Engineer: The target is (R)-hydratase from Alphaproteobacteria, with this sequence: MGIDGQKAIAEFRITHAEMDVFRALSGDTNPIHDESDYPRRHGFDGAVVYGGLLVAQISRFLGTRLPGPGCVERSITLRYRAPLYVGEPARLIVEVVHANEGLGLVDMKLRIESGSRRIAEGEAAAMLARERVLVEA

The starting antibody Fv, numbered sequentially along each chain, is: VH: QVQLVQSGAEVKKPGSSVKVSCKASGYKFTDFGISWVRQAPGQGLEWMGRIFPGGGKTNYAQKFQGRVTITADKSTSTAYMELSSLRSEDTAVYYCAREPFNSFIGMGFEYWGQGTTVTVSS VL: QSVLTQPPSASGTPGQRVTISCSGSSSNIGIFAVNWYQQLPGTAPKLLIYDDNIRARGVPDRFSGSKSGTSASLAISGLQSEDEADYYCAALDDDLDAGVFGGGIKLTVL

Co-folded model of the target and the binder:
């Protein structure tokens, strides 16, 4: 089944609970992520979502939607363009720009938007589930 | 245990309004959106709208825009759906529903209220 | 006239595999996740599958979801009498800026 040129969207938001878990997991205490006065004193509209949680949304998407279960992530590159705020709805937009069916390789463009704001953009590469079938044991 | 408990059945006259409540428990109310879905007798499911109680943001299906108001009271962990200018075709069971994970925004509702029957009769 | 189109009915016998379809468009199934519901008479819908192919908690592995282009399928293997129910697909629609359900399909187990 050819997936070349496929486009898919996942809507999401990051909650305070997820921010707390990421802070505890990573040790990232940068105050721009705090529910405090600090972000607003430094030009933000509120607590800024961790970039790592945006990568987590990409990882979920690749492993469940496109290319889907059994894929092996080869690379994810994400460039941050604007802050996403806690609780703010966002879209992850993924487009397959090249698929090599013979080698089981997929190259994708990524974009994260919130309303008209471009939050982040980048690329991902993955191996298709066909490789997983060959490794069954 | 996540629970969504809705208010009881209502009988209404055409042209009036109904307000259905959905009391949430077993989770942090402000972390999840609540959607409202209705089902007329013998008919399919119809999405009406959604609220994110943390910020109060709402989305409404175009069919109900101007007639539906979805609100939330954080102090009581209760969402409300009010439908005005009722007609006979608004006779339905009204459900509130919630996603399995707080980061999800979609149509994958794992938790449902028990439903509230609203009958509009002349 | 549902945005997502499902046949009105389907049938199977115990032990068979049945496939329930849902047809949409590039504004919904083509770009957004598909979810599947089972509904028994007089009860709220029960989520079976979300995010195209992920089984909800407690759903047996004989239920599976798949998607190709603008169409989605729910497969039920090892059909059982308790699988007799109405089944709905659901997705977001970008043109409508809303959630949409299929019209539902009544599955009869003979």
């Amino acid at each position: 089944m050819g997936i070349d040129g496929q486009k898919a969207i996942a809507e999401f938001r990051i909650t305070h609970a997820e921010m707390d878990v990421f802070r505890a997991l990573s040790g990232d205490t940068n105050p721009i992520h705090d529910e405090s006065d600090y972000p607003r004193r430094h030009g933000f509209d509120g607590a800024v979502v961790y970039g790592g949680l945006l990568v987590a949304q990409i990882s979920r998407f690749l492993g469940t939607r496109l290319p889907g279960p059994g894929c092996v992530e080869r690379s994810i590159t994400l460039r941050y363009r604007a802050p996403l705020y806690v609780g703010e709805p966002a879209r992850l937009i993924v487009e397959v720009v090249h698929a090599n069916e013979g080698l089981g390789l997929v190259d994708m463009k990524l974009r994260i938007e919130s309303g008209s704001r471009r939050i982040a953009e980048g690329e991902a590469a993955a191996m298709l589930a066909r490789e997983r079938v060959l490794v069954e044991a | 245990q996540v629970q969504l408990v809705q208010s009881g059945a209502e009988v209404k006259k055409p042209g009036s309004s109904v307000k259905v409540s959905c009391k949430a428990s077993g989770y942090k109310f402000t972390d999840f959106g609540i959607s409202w879905v209705r089902q007329a007798p013998g008919q399919g499911l119809e999405w009406m709208g959604r609220i994110f109680p943390g910020g109060g943001k709402t989305n409404y299906a175009q069919k109900f825009q101007g007639r539906v108001t979805i609100t939330a009271d954080k102090s009581t962990s209760t969402a409300y759906m009010e439908l005005s200018s009722l007609r006979s075709e608004d006779t339905a069971v009204y459900y509130c529903a919630r996603e399995p994970f707080n980061s999800f925004i979609g149509m994958g509702f794992e938790y449902w209220g028990q439903g509230t029957t609203v009958t509009v009769s002349s | 006239q549902s945005v997502l189109t499902q046949p009105p009915s389907a049938s199977g016998t115990p032990g068979q595999r049945v496939t329930i379809s849902c047809s949409g468009s590039s504004s919904n199934i083509g770009i957004f996740a598909v979810n599947w519901y089972q509904q028994l008479p007089g009860t709220a819908p029960k989520l079976l599958i979300y995010d195209d192919n992920i089984r909800a908690r407690g759903v047996p592995d004989r239920f599976s979801g798949s998607k190709s282009g603008t169409s989605a399928s729910l497969a039920i293997s090892g059909l059982q009498s308790e699988d007799e129910a109405d089944y709905y697909c659901a997705a977001l629609d970008d043109d409508l800026d809303a959630g949409v359900f299929g019209g539902g399909i009544k599955l009869t187990v003979l």

Analyst: All the structures and changes in binding here are computed by a model, and none is measured.

Engineer: What does heavy S103→P do?

Analyst: It is predicted to bind more weakly than the start. Proline removes a backbone NH and would stiffen CDR-H3, but the model cannot place either version on the target with confidence, so no contact explains the result. The start remains the working design.

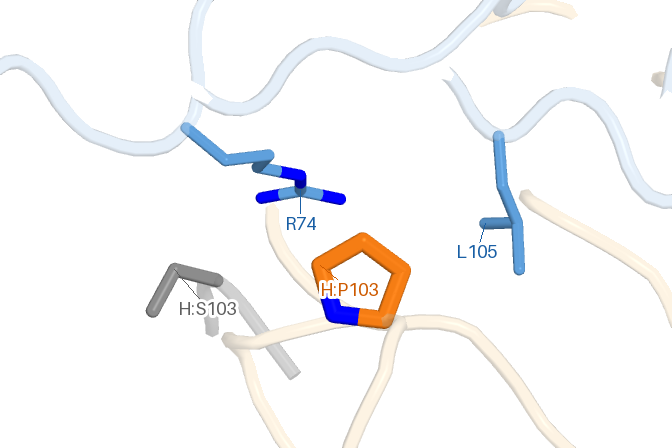
Heavy S103→P near target R74 and L105, with the two binders overlaid, the old side chain gray, the new one orange and target residues blue. These views use one predicted model apiece and draw its polar contacts as dashes; some don't hold up in repeat predictions, and the text doesn't count them.

Engineer: And light D51→W, in CDR-L2?

Analyst: That variant ranks lower, and D51 stays. A small acid becomes a bulky aromatic, but with no reliable binding position before or after, the cause is unclear.

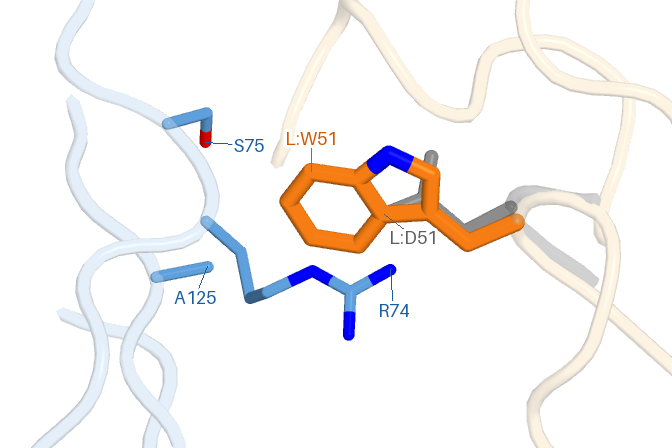
Light D51→W in overlay, with target R74, S75 and A125.

Engineer: How about heavy I105→L, in CDR-H3?

Analyst: The calculation disfavors it, so it is dropped. Leucine has the same size and greasy character as isoleucine, with the branch moved outward. The docking is still too uncertain to say why that matters.

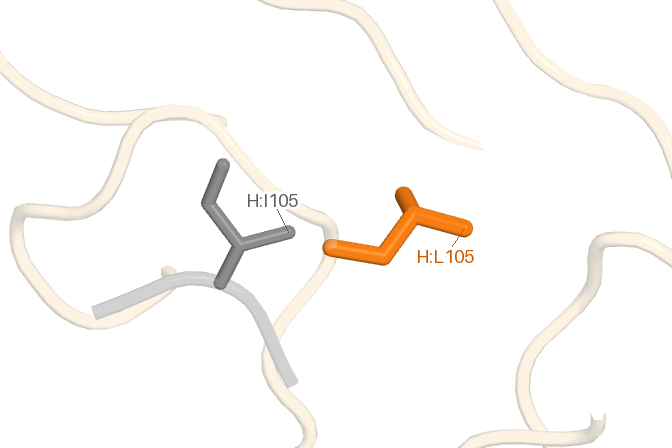
Heavy I105→L, with the old and new side chains overlaid.

Engineer: What happens with heavy G54→Y, in CDR-H2?

Analyst: It is predicted to bind more tightly and becomes the working design. The antibody now takes up a well-defined position, with the tyrosine against target H16 and G87. Glycine has no side chain to offer, so the ring probably supplies a surface that helps locate the loop.

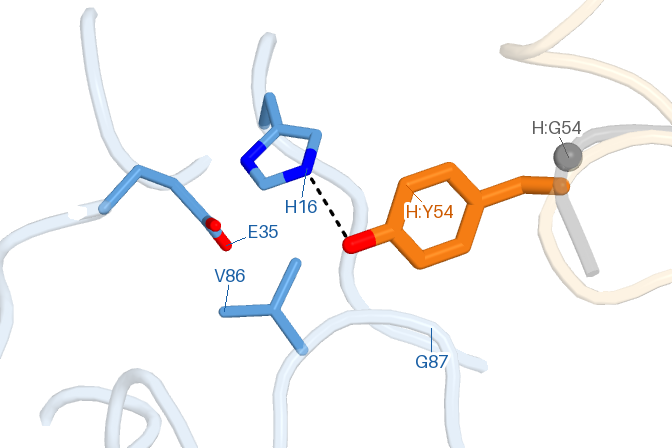
Heavy G54→Y among target H16, E35, V86 and G87.

Engineer: With that in place, what about heavy I105→S?

Analyst: This is expected to be a far stronger binder, and the swap is carried forward. Isoleucine lies against target E11, F12, R13 and P89 and shares a backbone hydrogen bond with E11, whereas serine only grazes E11. The antibody also shifts. Heavy K28 comes to rest on target H16, and heavy D31 hydrogen-bonds to that histidine's side chain and backbone. In exchange, heavy F52 leaves target R13, heavy Y54 leaves target H16, and heavy N102 loses its hydrogen bond to target T15.

Since position 105 itself loses contact, the gain plausibly comes from a small polar residue letting the other loops settle differently. Leucine, as bulky as isoleucine, would offer no such relief.

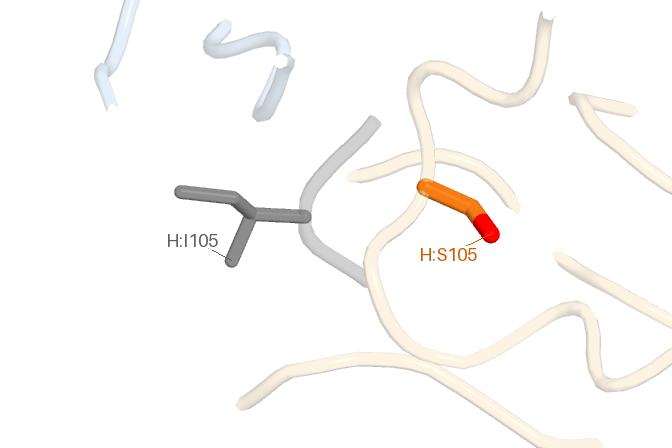
Heavy I105→S, with the earlier binder laid onto the new pose.

Engineer: How does heavy F52→V + light F32→D fare?

Analyst: It is much less likely to bind, by the model, and neither swap is kept. In the working design, heavy F52 in CDR-H2 rests on target P89, and light F32 in CDR-L1 lies against target I9 and R91. With both rings gone, no dependable complex emerges. This variant alone cannot show which loss matters.

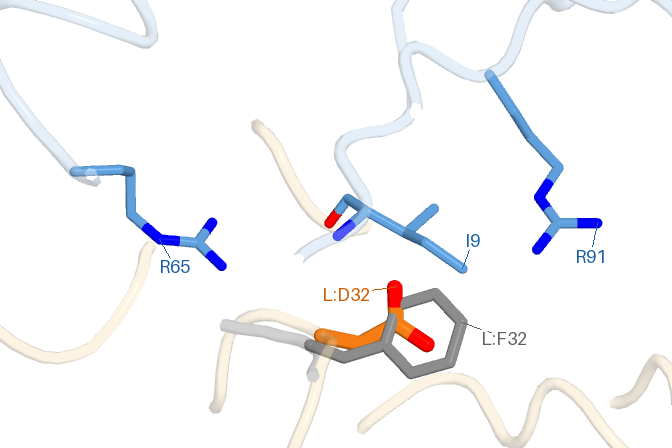
Light F32→D, one swap of the pair, with target I9, R65 and R91.

Engineer: What about light A33→Y, next door in CDR-L1?

Analyst: It ranks far lower, so alanine stays. The methyl group just brushes target R65, and with tyrosine the model no longer finds a convincing placement. The likely reason is that a large ring has too little room there.

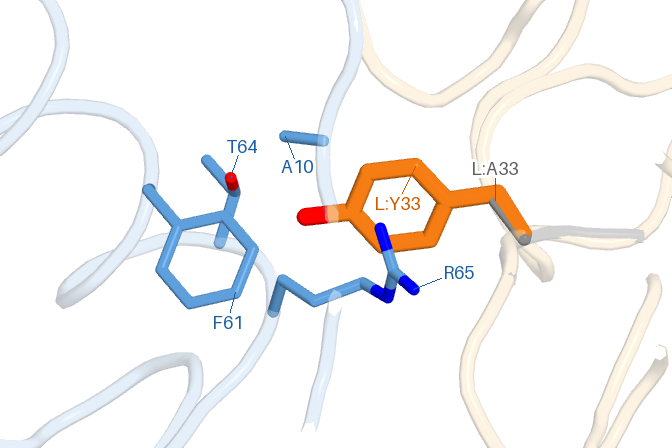
Light A33→Y in overlay, with target A10, F61, T64 and R65.

Engineer: And light F32→D by itself?

Analyst: Predicted binding is about the same, and the working design keeps phenylalanine. Aspartate gives up the ring's packing on target I9 and R91 and only skims I9 and R65. Meanwhile light I31 gains contact with target A8 and I9, which may compensate. The earlier pair's large drop therefore points to heavy F52→V, either alone or in combination with this swap.

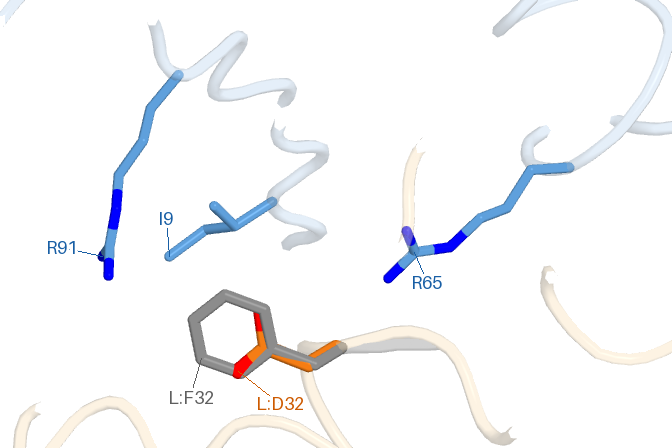
Light F32→D beside target I9, R65 and R91.

Engineer: What does the model make of heavy N102→D, in CDR-H3?

Analyst: It is expected to be a weaker binder, so N102 is retained. Both residues make a backbone hydrogen bond to target R60, and the contacts do not account for the difference. Aspartate has nearly the same shape, so the cost may lie in bringing a charge to a partly enclosed site.

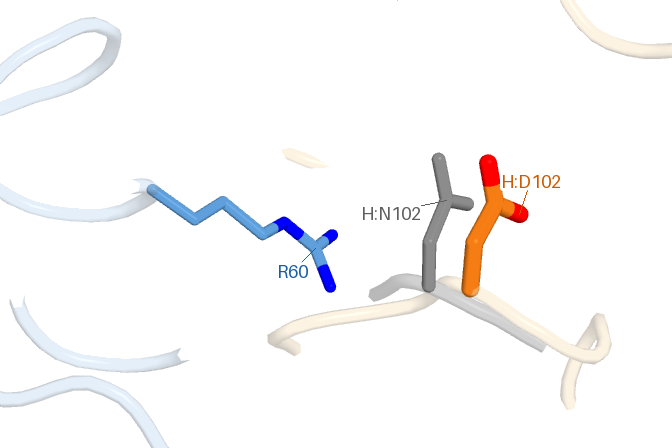
Heavy N102→D next to target R60.

Engineer: How about light F32→W + light D97→T?

Analyst: The calculation strongly disfavors the pair, and both are left out. Beforehand, light F32 sits on target I9 and R91, while light D97 in CDR-L3 only just reaches R91. Afterward the antibody has no trustworthy position. Tryptophan may be too large, or removing an acid near the arginine may hurt, but the effects cannot be separated.

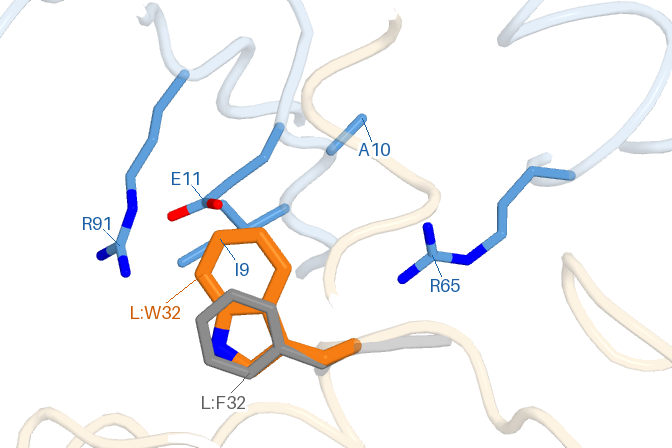
Light F32→W in overlay, with target I9, A10, E11, R65 and R91.

Engineer: What comes of heavy K28→Y + heavy K57→R?

Analyst: That variant is predicted to bind more tightly, and both swaps join the working design. In CDR-H1, tyrosine lies against target H16 just as lysine does. In CDR-H2, lysine 57 grazes target G115, and arginine extends that faint contact to P89 and S114. A flat ring may suit the histidine better than a flexible chain, and arginine may cover a little more surface, but neither swap can take the credit alone.

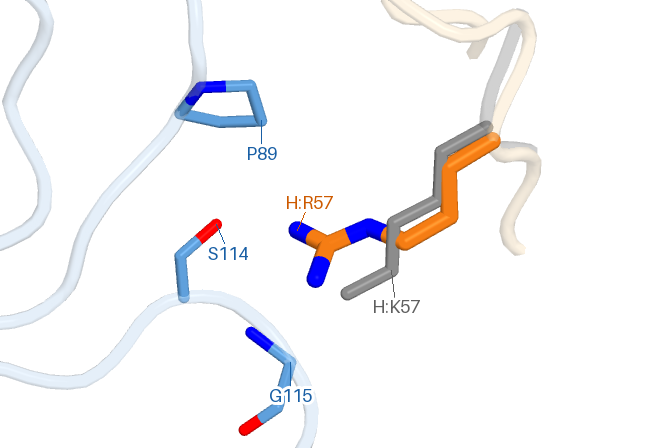
Heavy K57→R, one swap of the pair, near target P89, S114 and G115.

Engineer: And light I31→V + light F32→L?

Analyst: It ranks about level with the working design, which stays as it is. Valine preserves isoleucine's contact with target K7 and its backbone pairing with target I9, and adds packing on I9 and a backbone hydrogen bond to target R65. Leucine holds on to I9 but loses target R91, and heavy F104 slips off target Q57. The gains and losses appear to cancel, and the backbone pairing does not seem to depend on isoleucine.

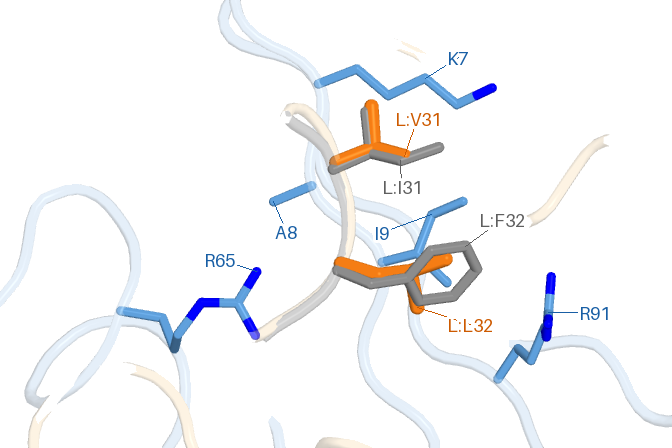
Light I31→V + light F32→L with target K7, A8, I9, R65 and R91.

Engineer: What if the swap is heavy Y54→L?

Analyst: The model makes it less likely to bind, so tyrosine remains. In the working design the ring spans target Y85, G87 and E88. Leucine keeps G87 and E88 but misses Y85. With tyrosine ranking above both glycine and leucine, this target loop seems to suit a side chain with reach and a broad aromatic face.

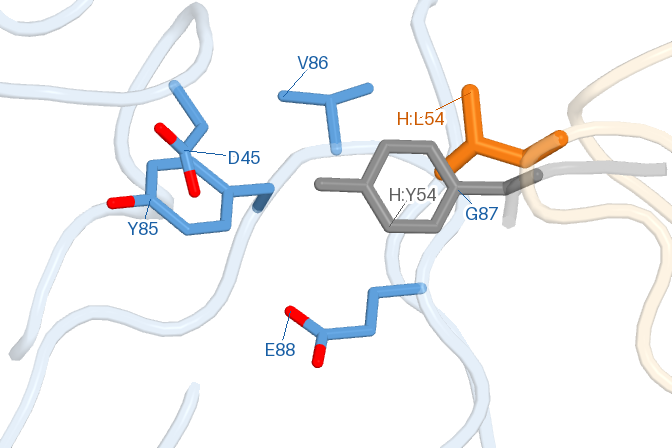
Heavy Y54→L with target D45, Y85, V86, G87 and E88.

Engineer: What about light G30→D, in CDR-L1?

Analyst: The calculation shows no real preference, and glycine stays. Either residue makes only glancing contact with target K7, so the acid gains no salt bridge from being near that lysine. Heavy F104 again loses its contact with target Q57, at no evident cost.

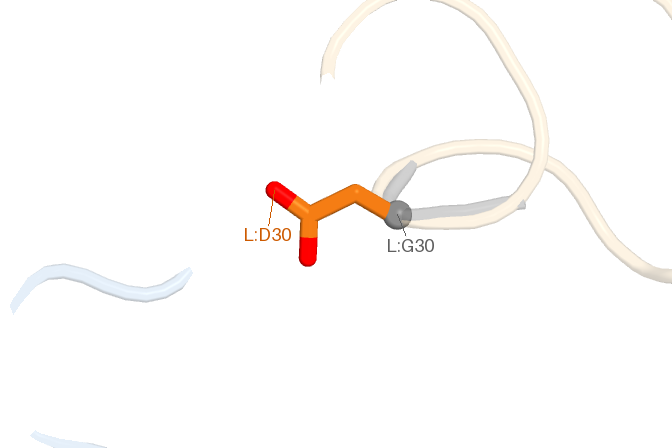
Close-up of light G30→D.

Engineer: How does heavy F52→Y + light F32→L compare?

Analyst: It is expected to bind about as well, and is not adopted. Tyrosine rests on target P89 as phenylalanine does, while leucine again keeps target I9 and gives up R91. Elsewhere, heavy R57 settles onto P89, heavy R50 is no longer close to the like charge of R91, and heavy F104 parts from target Q57. These rearrangements seem to balance out.

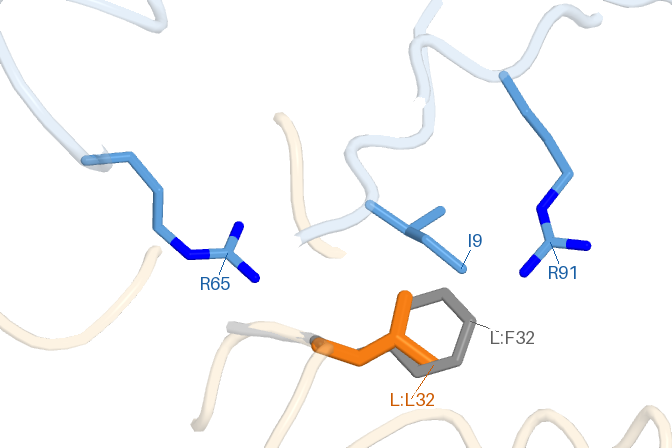
Light F32→L, one swap of the pair, beside target I9, R65 and R91.

Engineer: And heavy F52→Y alone?

Analyst: Its rank is essentially unchanged, so phenylalanine is kept. The ring stays on target P89, and tyrosine adds a hydrogen bond to target E11. That bond may only repay the cost of taking polar groups out of water. Set beside the variant containing valine, this suggests that the ring is the useful part.

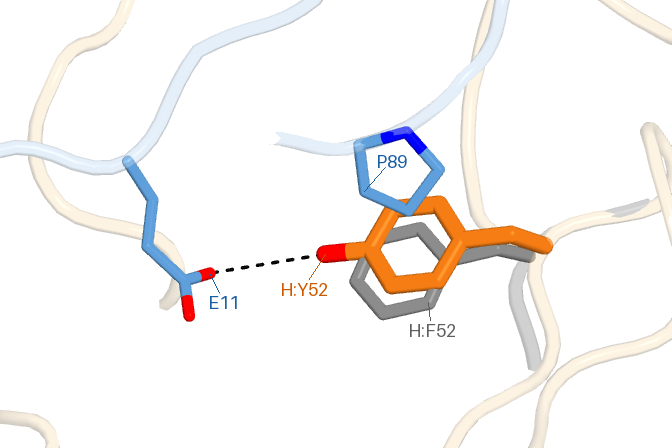
Heavy F52→Y with target E11 and P89.

Engineer: Which design ranks highest overall?

Analyst: The one carrying heavy K28→Y + G54→Y + K57→R + I105→S, with the light chain unchanged. It is predicted to bind far more tightly than the start, and its interface is modelled with confidence. Its sequence is: VH: QVQLVQSGAEVKKPGSSVKVSCKASGYYFTDFGISWVRQAPGQGLEWMGRIFPYGGRTNYAQKFQGRVTITADKSTSTAYMELSSLRSEDTAVYYCAREPFNSFSGMGFEYWGQGTTVTVSS VL: QSVLTQPPSASGTPGQRVTISCSGSSSNIGIFAVNWYQQLPGTAPKLLIYDDNIRARGVPDRFSGSKSGTSASLAISGLQSEDEADYYCAALDDDLDAGVFGGGIKLTVL

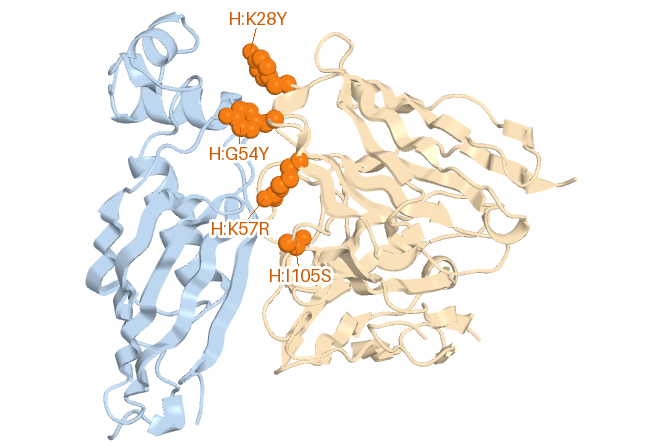
The whole final complex, with the target pale blue, the binder pale orange and side chains that differ from the start as orange spheres.

Engineer: So what does this target want from a binder?

Analyst: The predictions favor aromatic contacts arranged around backbone hydrogen bonds. Heavy F104 nestles among target A10, F12, Q57, R60 and F61 and pairs its backbone with target E11. Heavy N102 and S103 make backbone hydrogen bonds to target R60 and R13, and light I31 pairs with the backbone of target I9. Heavy Y28, D31, F32 and F101 cover the patch formed by target R13, T15, H16 and E18. Salt bridges join heavy R50 to target E11 and light D94 to target R91. Several of these positions, including heavy F104, are never varied, so their importance is inferred from the modelled structure.

Among the swaps, the calculation prefers small, polar serine at heavy 105, tyrosine at heavy 54 to reach target Y85, neutral asparagine at heavy 102, and heavy Y28 together with R57. Heavy 52 takes either phenylalanine or tyrosine against target P89. Light 30 to 32 are more forgiving, though none of their replacements brings a predicted gain.

The predictions argue against a bulky aliphatic residue at heavy 105, an acid at heavy 102 and a large ring at light 33. They also disfavor heavy V52 with light D32, and light W32 with light T97. Heavy P103 and light W51 rank lower too, though only in the starting background. An added contact does not guarantee a higher rank, and a residue that touches the target less can be favored if the rest of the interface fits better.